# Design review: a nanobody against a bacterial GNAT acetyltransferase

The target is a bacterial acetyltransferase of the GNAT family, possibly a single domain: MIQQNENGFSYLKGADILGEITFVPLASEQQIIADHTYVSPAARGQGIAKQLLDALAAYARENQVKIVPQCSYVQSMFDRHAEKYRDVIAGN

The starting nanobody is: EVKLVESGGGLVQPGGSLRLSCAASGSGANIYAMGWYRQTPGKQRDLVADILRSGATLYGDSVKGRFTISRDNTKNTVYLQMNSLKPEDTAVYYCYGYNNAGEDYWGQGTQVTVSS

Predicted starting complex, target first:
Amino acid sequence: MIQQNENGFSYLKGADILGEITFVPLASEQQIIADHTYVSPAARGQGIAKQLLDALAAYARENQVKIVPQCSYVQSMFDRHAEKYRDVIAGN
Amino acid sequence: EVKLVESGGGLVQPGGSLRLSCAASGSGANIYAMGWYRQTPGKQRDLVADILRSGATLYGDSVKGRFTISRDNTKNTVYLQMNSLKPEDTAVYYCYGYNNAGEDYWGQGTQVTVSS
Repeated sequence: MIQQNENGFSYLKGADILGEITFVPLASEQQIIADHTYVSPAARGQGIAKQLLDALAAYARENQVKIVPQCSYVQSMFDRHAEKYRDVIAGN
Repeated sequence: EVKLVESGGGLVQPGGSLRLSCAASGSGANIYAMGWYRQTPGKQRDLVADILRSGATLYGDSVKGRFTISRDNTKNTVYLQMNSLKPEDTAVYYCYGYNNAGEDYWGQGTQVTVSS
């Protein structure tokens, strides 16, 4: 289950955290920096990172902000799936 | 390069306790997530516990309630307190680290043996 935190989203199984994506708001308040994406090695291969990124993208759409892809996972996903995320990519 | 150094393994009786520690060092040792995995001969590495910089945790089912992971972010060090040890906890315990660049690191392992 994905839970929103102050500056990110966590993928939870009960009290256990299987992964998270975090962001840092920019001074403009119209951008957020996606700085970390983590999935435990024990939970990899289950699509958790993609679910976390999709939650962040939905957050960005809802709040009318753009995502600066600082972390390598988000960079890679934005490069490979630009058509899916184009509306939320900063500097597009 | 990041280097992970484990300590604290050894021989202990069933029902006993051990405390493992692992320090991350080296150039660029900004560690977002740290943890412990264990492996017995002929089997894959199993999750013991993970902990994020925030303190959020994940435990393997077989160790919940008996093991506690913690970390000191100022020292880039992770600890595993192992209580109520059982013979089935016997394994090589590997320190795990995940740095800010998205790279996984593994220690060389420390043997924990739970036997009479």

The site spans the target's strand residues D16 to T22 and D35 to V39, the following loop through R44, and a patch around S72 and Y73. Initially the binder's CDR2 lies along I17, all three CDRs meet target Y38, and binder K64 and D104 form salt bridges with target D16 and R44.

All structures and outcomes here are a model's predictions, plausible but untested by experiment. Numbering is sequential along each chain, not an antibody scheme. Each candidate is compared with the template, the best design so far. Mutations are always in the binder.

## 1. Position 98

Mutating Y to Q at position 98, in CDR3, is predicted to be neutral. Glutamine still rests against target Y38 but trades a hydrogen bond to the target's T37 backbone for one to H36. Binder N100 gains a backbone bond to H36, while binder Y37 and D50 each lose a hydrogen bond. These shifts seem to cancel, and the template stays.

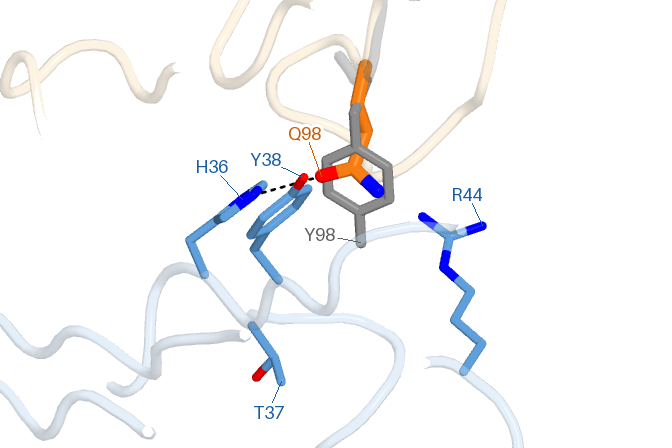
Y to Q at position 98 beside target H36, T37, Y38 and R44, with the old side chain gray, the new one orange and the target's residues blue. The close-ups each come from a single predicted structure, whose polar contacts are dashed; the text follows the consensus of the predictions, so the two can differ.

## 2. Positions 32, 58, 96 and 104

This candidate combines Y to Q at position 32, L to W at 58, Y to L at 96 and D to E at 104. Predicted affinity falls sharply, and the model cannot place the binder reliably. The tyrosines, in CDR1 and CDR3, both packed on target Y38, while binder L58 covered D16 and L18 and binder D104 paired with R44. Losing aromatic surface may hurt, but no single mutation can be blamed.

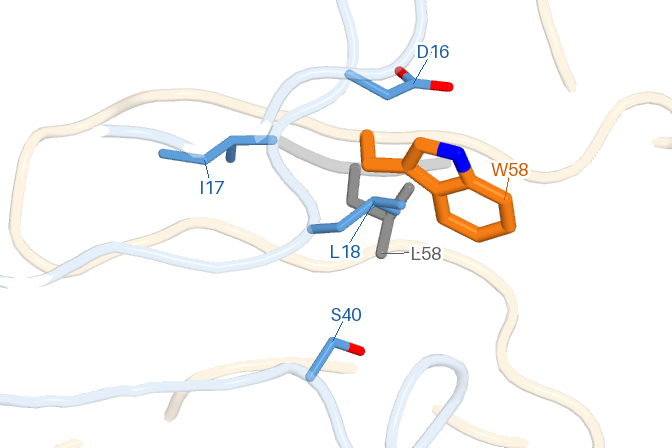
L to W at position 58, laid onto the earlier pose, near target D16, I17 and L18.

## 3. Position 52

With L to A at position 52, in CDR2, computed binding drops steeply and the pose becomes uncertain. Leucine fills the space among target I17, E20 and Y38. A methyl group probably cannot bridge these neighboring strands.

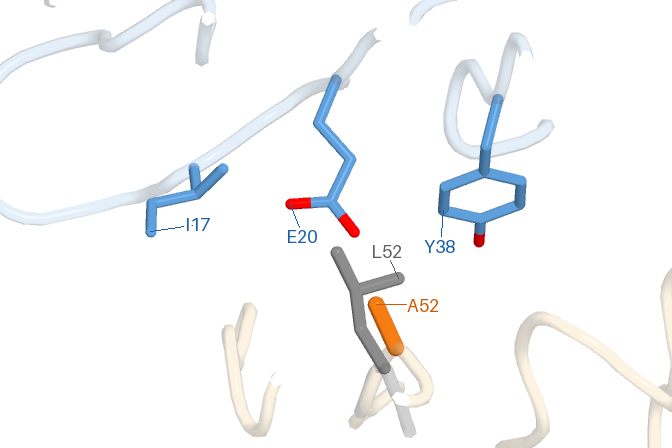
L to A at position 52 among target I17, E20 and Y38.

## 4. Positions 32, 52, 57 and 58

Together, Y to W at position 32, L to V at 52, T to L at 57 and L to F at 58 are predicted to be strongly deleterious. No dependable complex emerges. Binder T57 pairs backbone to backbone with target I17, flanked by the two leucines. Resizing so many side chains may spoil the fit along this strand.

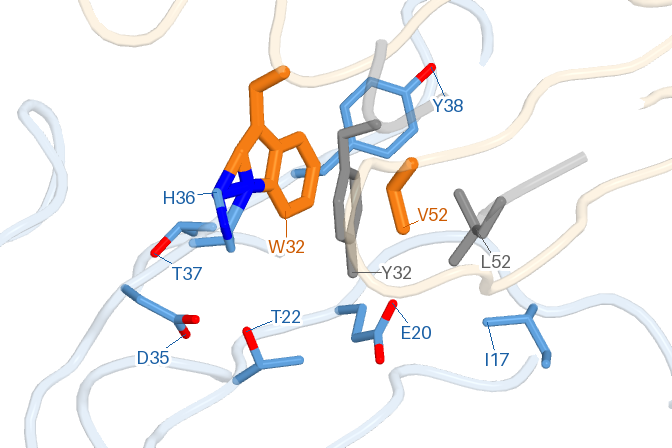
Y to W at position 32 and L to V at 52, with target I17, E20, H36 and Y38.

## 5. Position 58

L to V at position 58, in CDR2, is far inferior by the score and leaves the binder without a settled pose. Leucine lies over target D16 and L18. Valine is also hydrophobic, but it is shorter and branches earlier, so reach and shape likely matter.

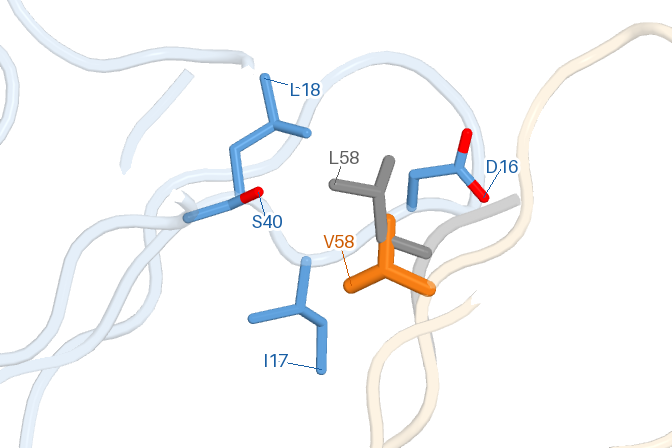
L to V at position 58 beside target D16, I17 and L18.

## 6. Positions 32, 52, 99 and 101

With Y to F at position 32, L to I at 52, N to K at 99 and A to V at 101, the modelled interface improves. Binder F32 gives up the hydrogen bond to target E20 but keeps H36 and Y38 and adds T22. Isoleucine preserves leucine's partners. In CDR3, K99 only grazes target H36, while V101 packs against Y73 where alanine merely brushed S72.

Added nonpolar contact may outweigh the lost bonds, which include binder D50's to target Y38, though the credit cannot be divided. All four mutations enter the template.

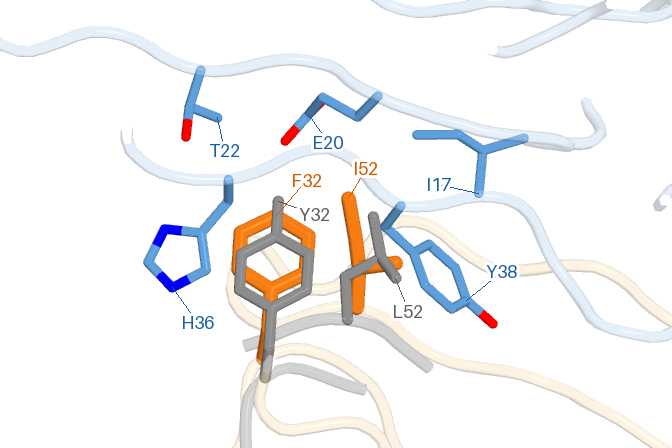
Y to F at position 32 and L to I at 52, with target I17, E20, T22, H36 and Y38.

## 7. Position 104

Changing D to M at position 104, in CDR3, makes predicted affinity plunge. Uncharged methionine cannot replace the salt bridge to target R44, and the model finds no convincing pose. The charge pair likely anchors this edge of the interface.

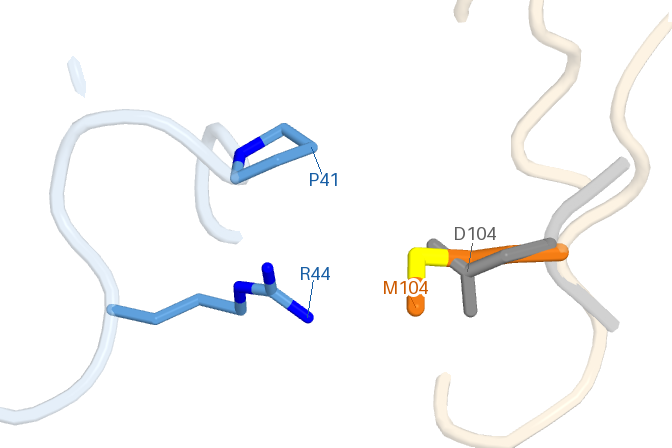
D to M at position 104 near target P41 and R44.

## 8. Positions 33, 96, 98 and 101

The mutations are A to F at position 33, Y to K at 96, Y to H at 98 and V to P at 101. The modelled interface deteriorates severely, with no trustworthy placement. Phenylalanine could crowd target Y38, lysine puts positive charge where tyrosine bonded to target R44, and proline constrains CDR3 near target Y73. Any of these could contribute.

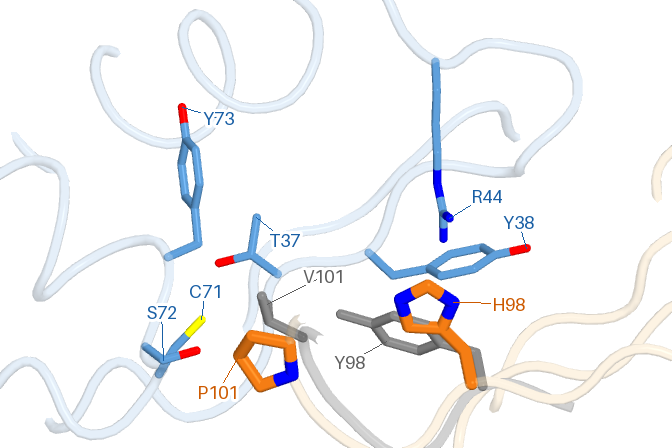
Y to H at position 98 and V to P at 101, laid onto the earlier pose, near target T37, Y38 and Y73.

## 9. Position 33

A to I at position 33, in CDR1, is predicted to be highly deleterious, and the pose is lost. Alanine sits directly against target Y38, which suggests little room for a branched side chain.

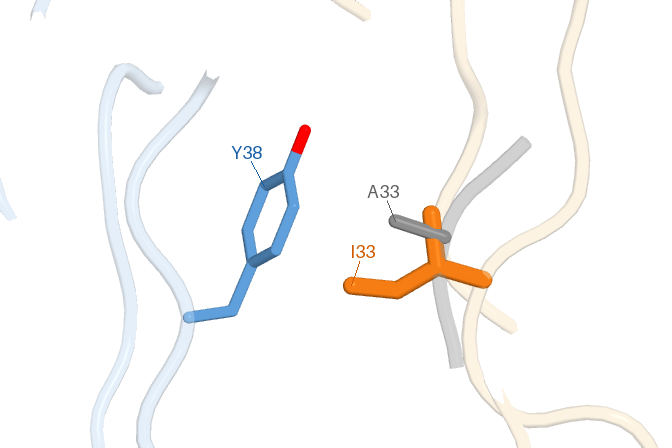
A to I at position 33 against target Y38.

## 10. Positions 32, 50, 99 and 104

Computed binding goes far down with F to S at position 32, D to Y at 50, K to V at 99 and D to Q at 104. The binder's placement is unresolved. The set removes the ring over target H36 and Y38, adds bulk where aspartate bonded to target S40, and neutralizes the partner of target R44. That last loss echoes candidate 7 but is not isolated here.

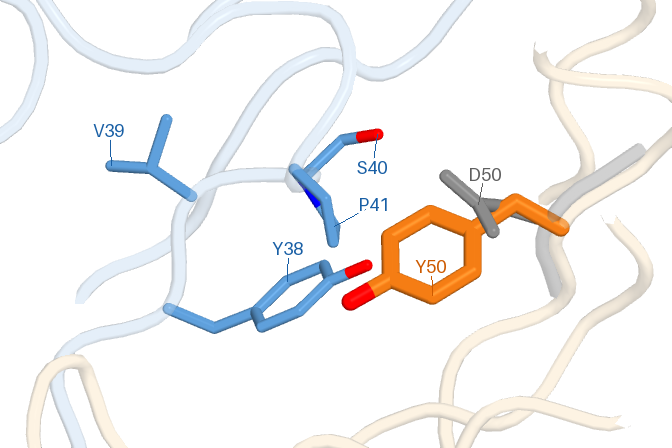
D to Y at position 50, laid onto the earlier pose, beside target Y38, S40 and P41.

## 11. Positions 52, 59, 98 and 104

This candidate carries I to T at position 52, Y to P at 59, Y to F at 98 and D to S at 104. It ranks far below the template by the score and docks ambiguously. Threonine offers target I17 and Y38 less nonpolar surface, and proline may distort CDR2 near target D16. Phenylalanine lacks the hydroxyl that likely bonded to target T37, and R44 again loses its countercharge.

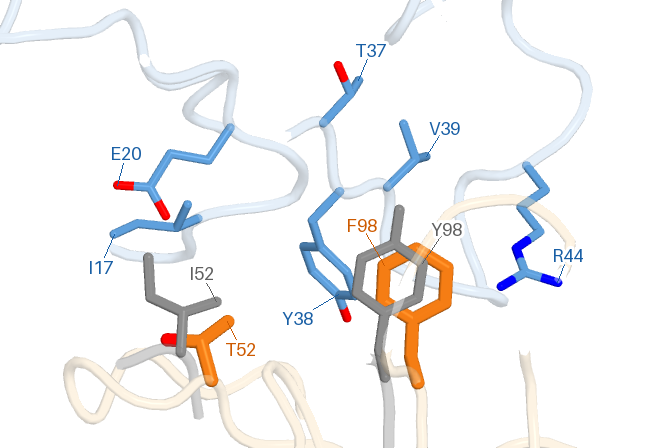
Y to F at position 98 and I to T at 52, with target I17, E20, T37 and Y38.

## 12. Position 50

For D to E at position 50, in CDR2, predicted affinity rises. Aspartate in the template bonds only to target S40. Glutamate keeps that bond, packs on S40 and also bonds to Y38, presumably because its extra methylene extends the carboxylate's reach. Binder Y59 gains a backbone bond to target D16, and binder Y96 packs on Y38. E50 joins the template.

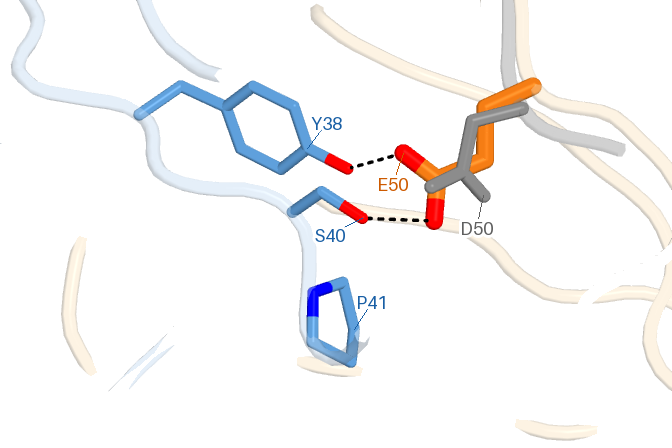
D to E at position 50 beside target Y38, S40 and P41.

## 13. Position 98

Y to Q at position 98, now on the updated template, is predicted to be beneficial. Glutamine stays against target Y38 and bonds to the backbone of V39 instead of T37. Binder N100 takes up the T37 backbone, while binder R53 and the K99 backbone bond to target H36. Binder Y96 loses its contacts with target Y38 and R44, and Y59 its bond to D16.

The smaller side chain may let CDR3 settle along the strand. Since the same mutation was neutral in candidate 1, its value appears to depend on the intervening changes. Q98 is carried forward.

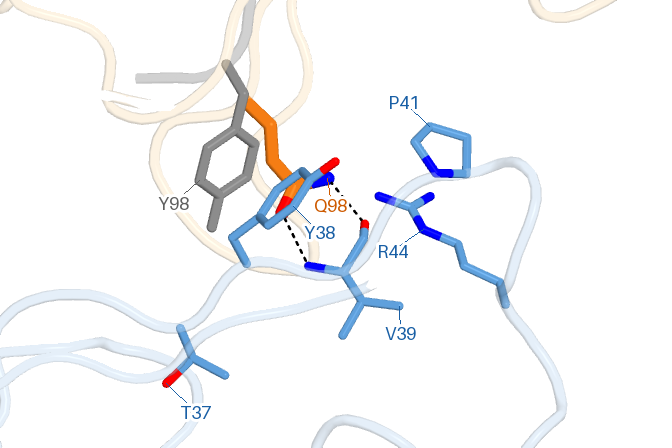
Y to Q at position 98 with target T37, Y38, V39 and R44.

## 14. Positions 33, 56, 99 and 101

With A to M at position 33, A to R at 56, K to Y at 99 and V to N at 101, the modelled interface deteriorates greatly. A pose survives, with binder M33 on target Y38, R56 on I17, and Y99 packing on H36 in place of a backbone bond. N101 keeps valine's backbone pairing with target T37 but loses Y38. Binder E50 also loses Y38, and I52 loses I17 and E20. Crowding at 33 or polarity at 101 might be responsible.

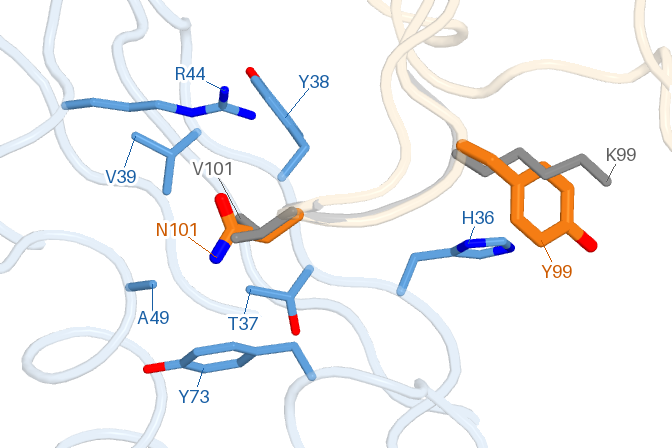
V to N at position 101 and K to Y at 99, near target H36, T37, Y38 and Y73.

## 15. Positions 32, 50, 58 and 99

F to Y at position 32, E to D at 50, L to A at 58 and K to N at 99 send computed binding sharply down. Binder Y32 regains its bond to target E20 but leaves T22. D50 no longer reaches target Y38, A58 misses L18, and N99 lacks the backbone bond to H36. New framework contacts from binder Y37 to the target loop do not appear to compensate. The result is consistent with candidates 5 and 12, without isolating a cause.

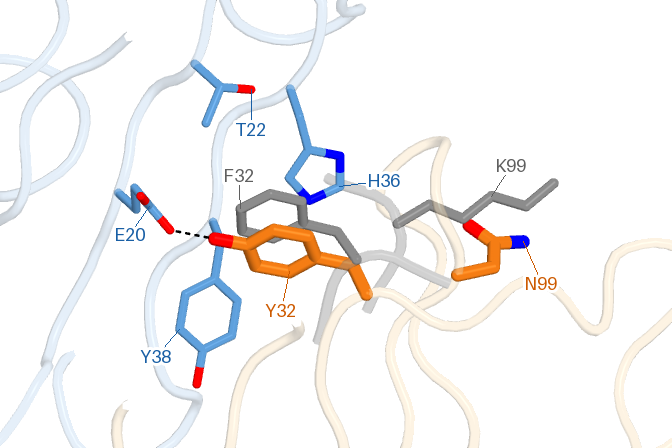
F to Y at position 32 and K to N at 99, with target E20, T22, H36 and Y38.

## 16. Position 103

E to N at position 103, in CDR3, leaves predicted affinity essentially unchanged. Glutamate only skims target S72, and asparagine makes no lasting contact, so little seems to be at stake. The template keeps E103.

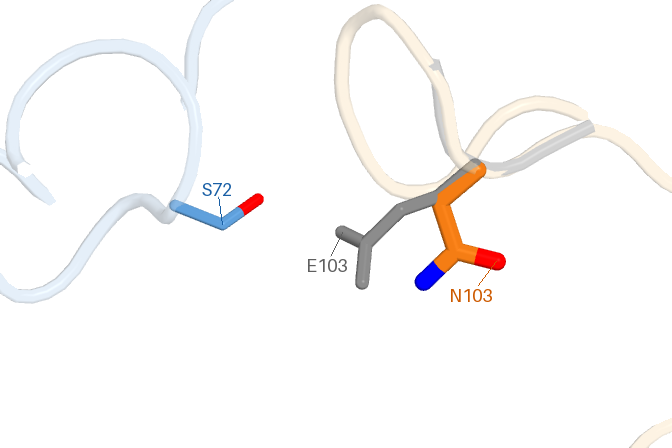
E to N at position 103 near target S72.

## 17. Position 103

E to K at position 103 is predicted to be neutral. Lysine touches target S72 as lightly as glutamate does, suggesting that charge matters little here. The template is retained.

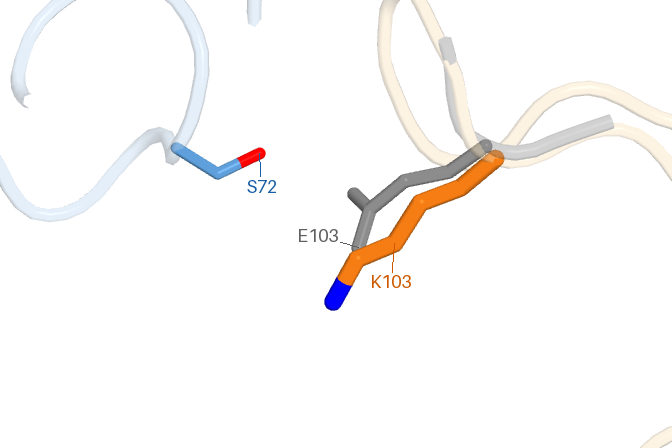
E to K at position 103 near target S72.

## The best design and what the target favors

Candidate 13 is the best overall, with a confidently modelled interface and predicted binding far better than the start. It carries F32, E50, I52, Q98, K99 and V101: EVKLVESGGGLVQPGGSLRLSCAASGSGANIFAMGWYRQTPGKQRDLVAEIIRSGATLYGDSVKGRFTISRDNTKNTVYLQMNSLKPEDTAVYYCYGQKNVGEDYWGQGTQVTVSS

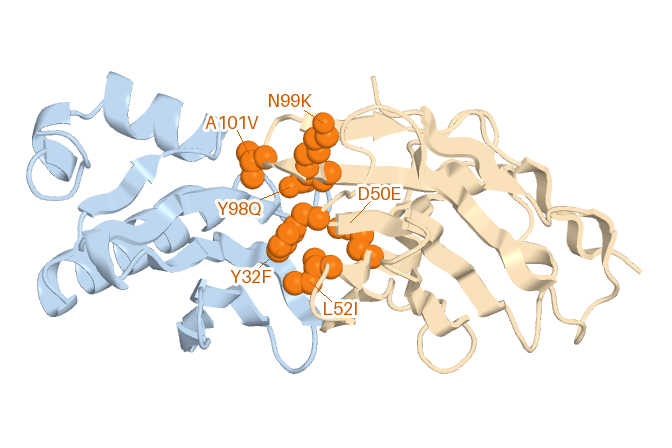
The final complex, with the target pale blue, the binder pale orange and side chains that differ from the start as orange spheres.

The predictions favor a binder that closely surrounds target Y38, with an aromatic ring at 32, a small alanine at 33, leucine or isoleucine at 52, and a glutamate at 50 that reaches both Y38 and S40. In that setting, glutamine at 98 and valine at 101 suit the target's T37 to V39 strand, with valine also meeting Y73, although its contribution is never isolated.

At the edges, the model favors leucine at 58 over target D16 to L18 and aspartate at 104 opposite R44. The best design also keeps binder T57's backbone pairing with I17 and K64's salt bridge to D16. Position 103 tolerates the polar and charged replacements tried. The changes to avoid, by these predictions, are enlarging 33, shortening 52 or 58, and removing the negative charge at 104.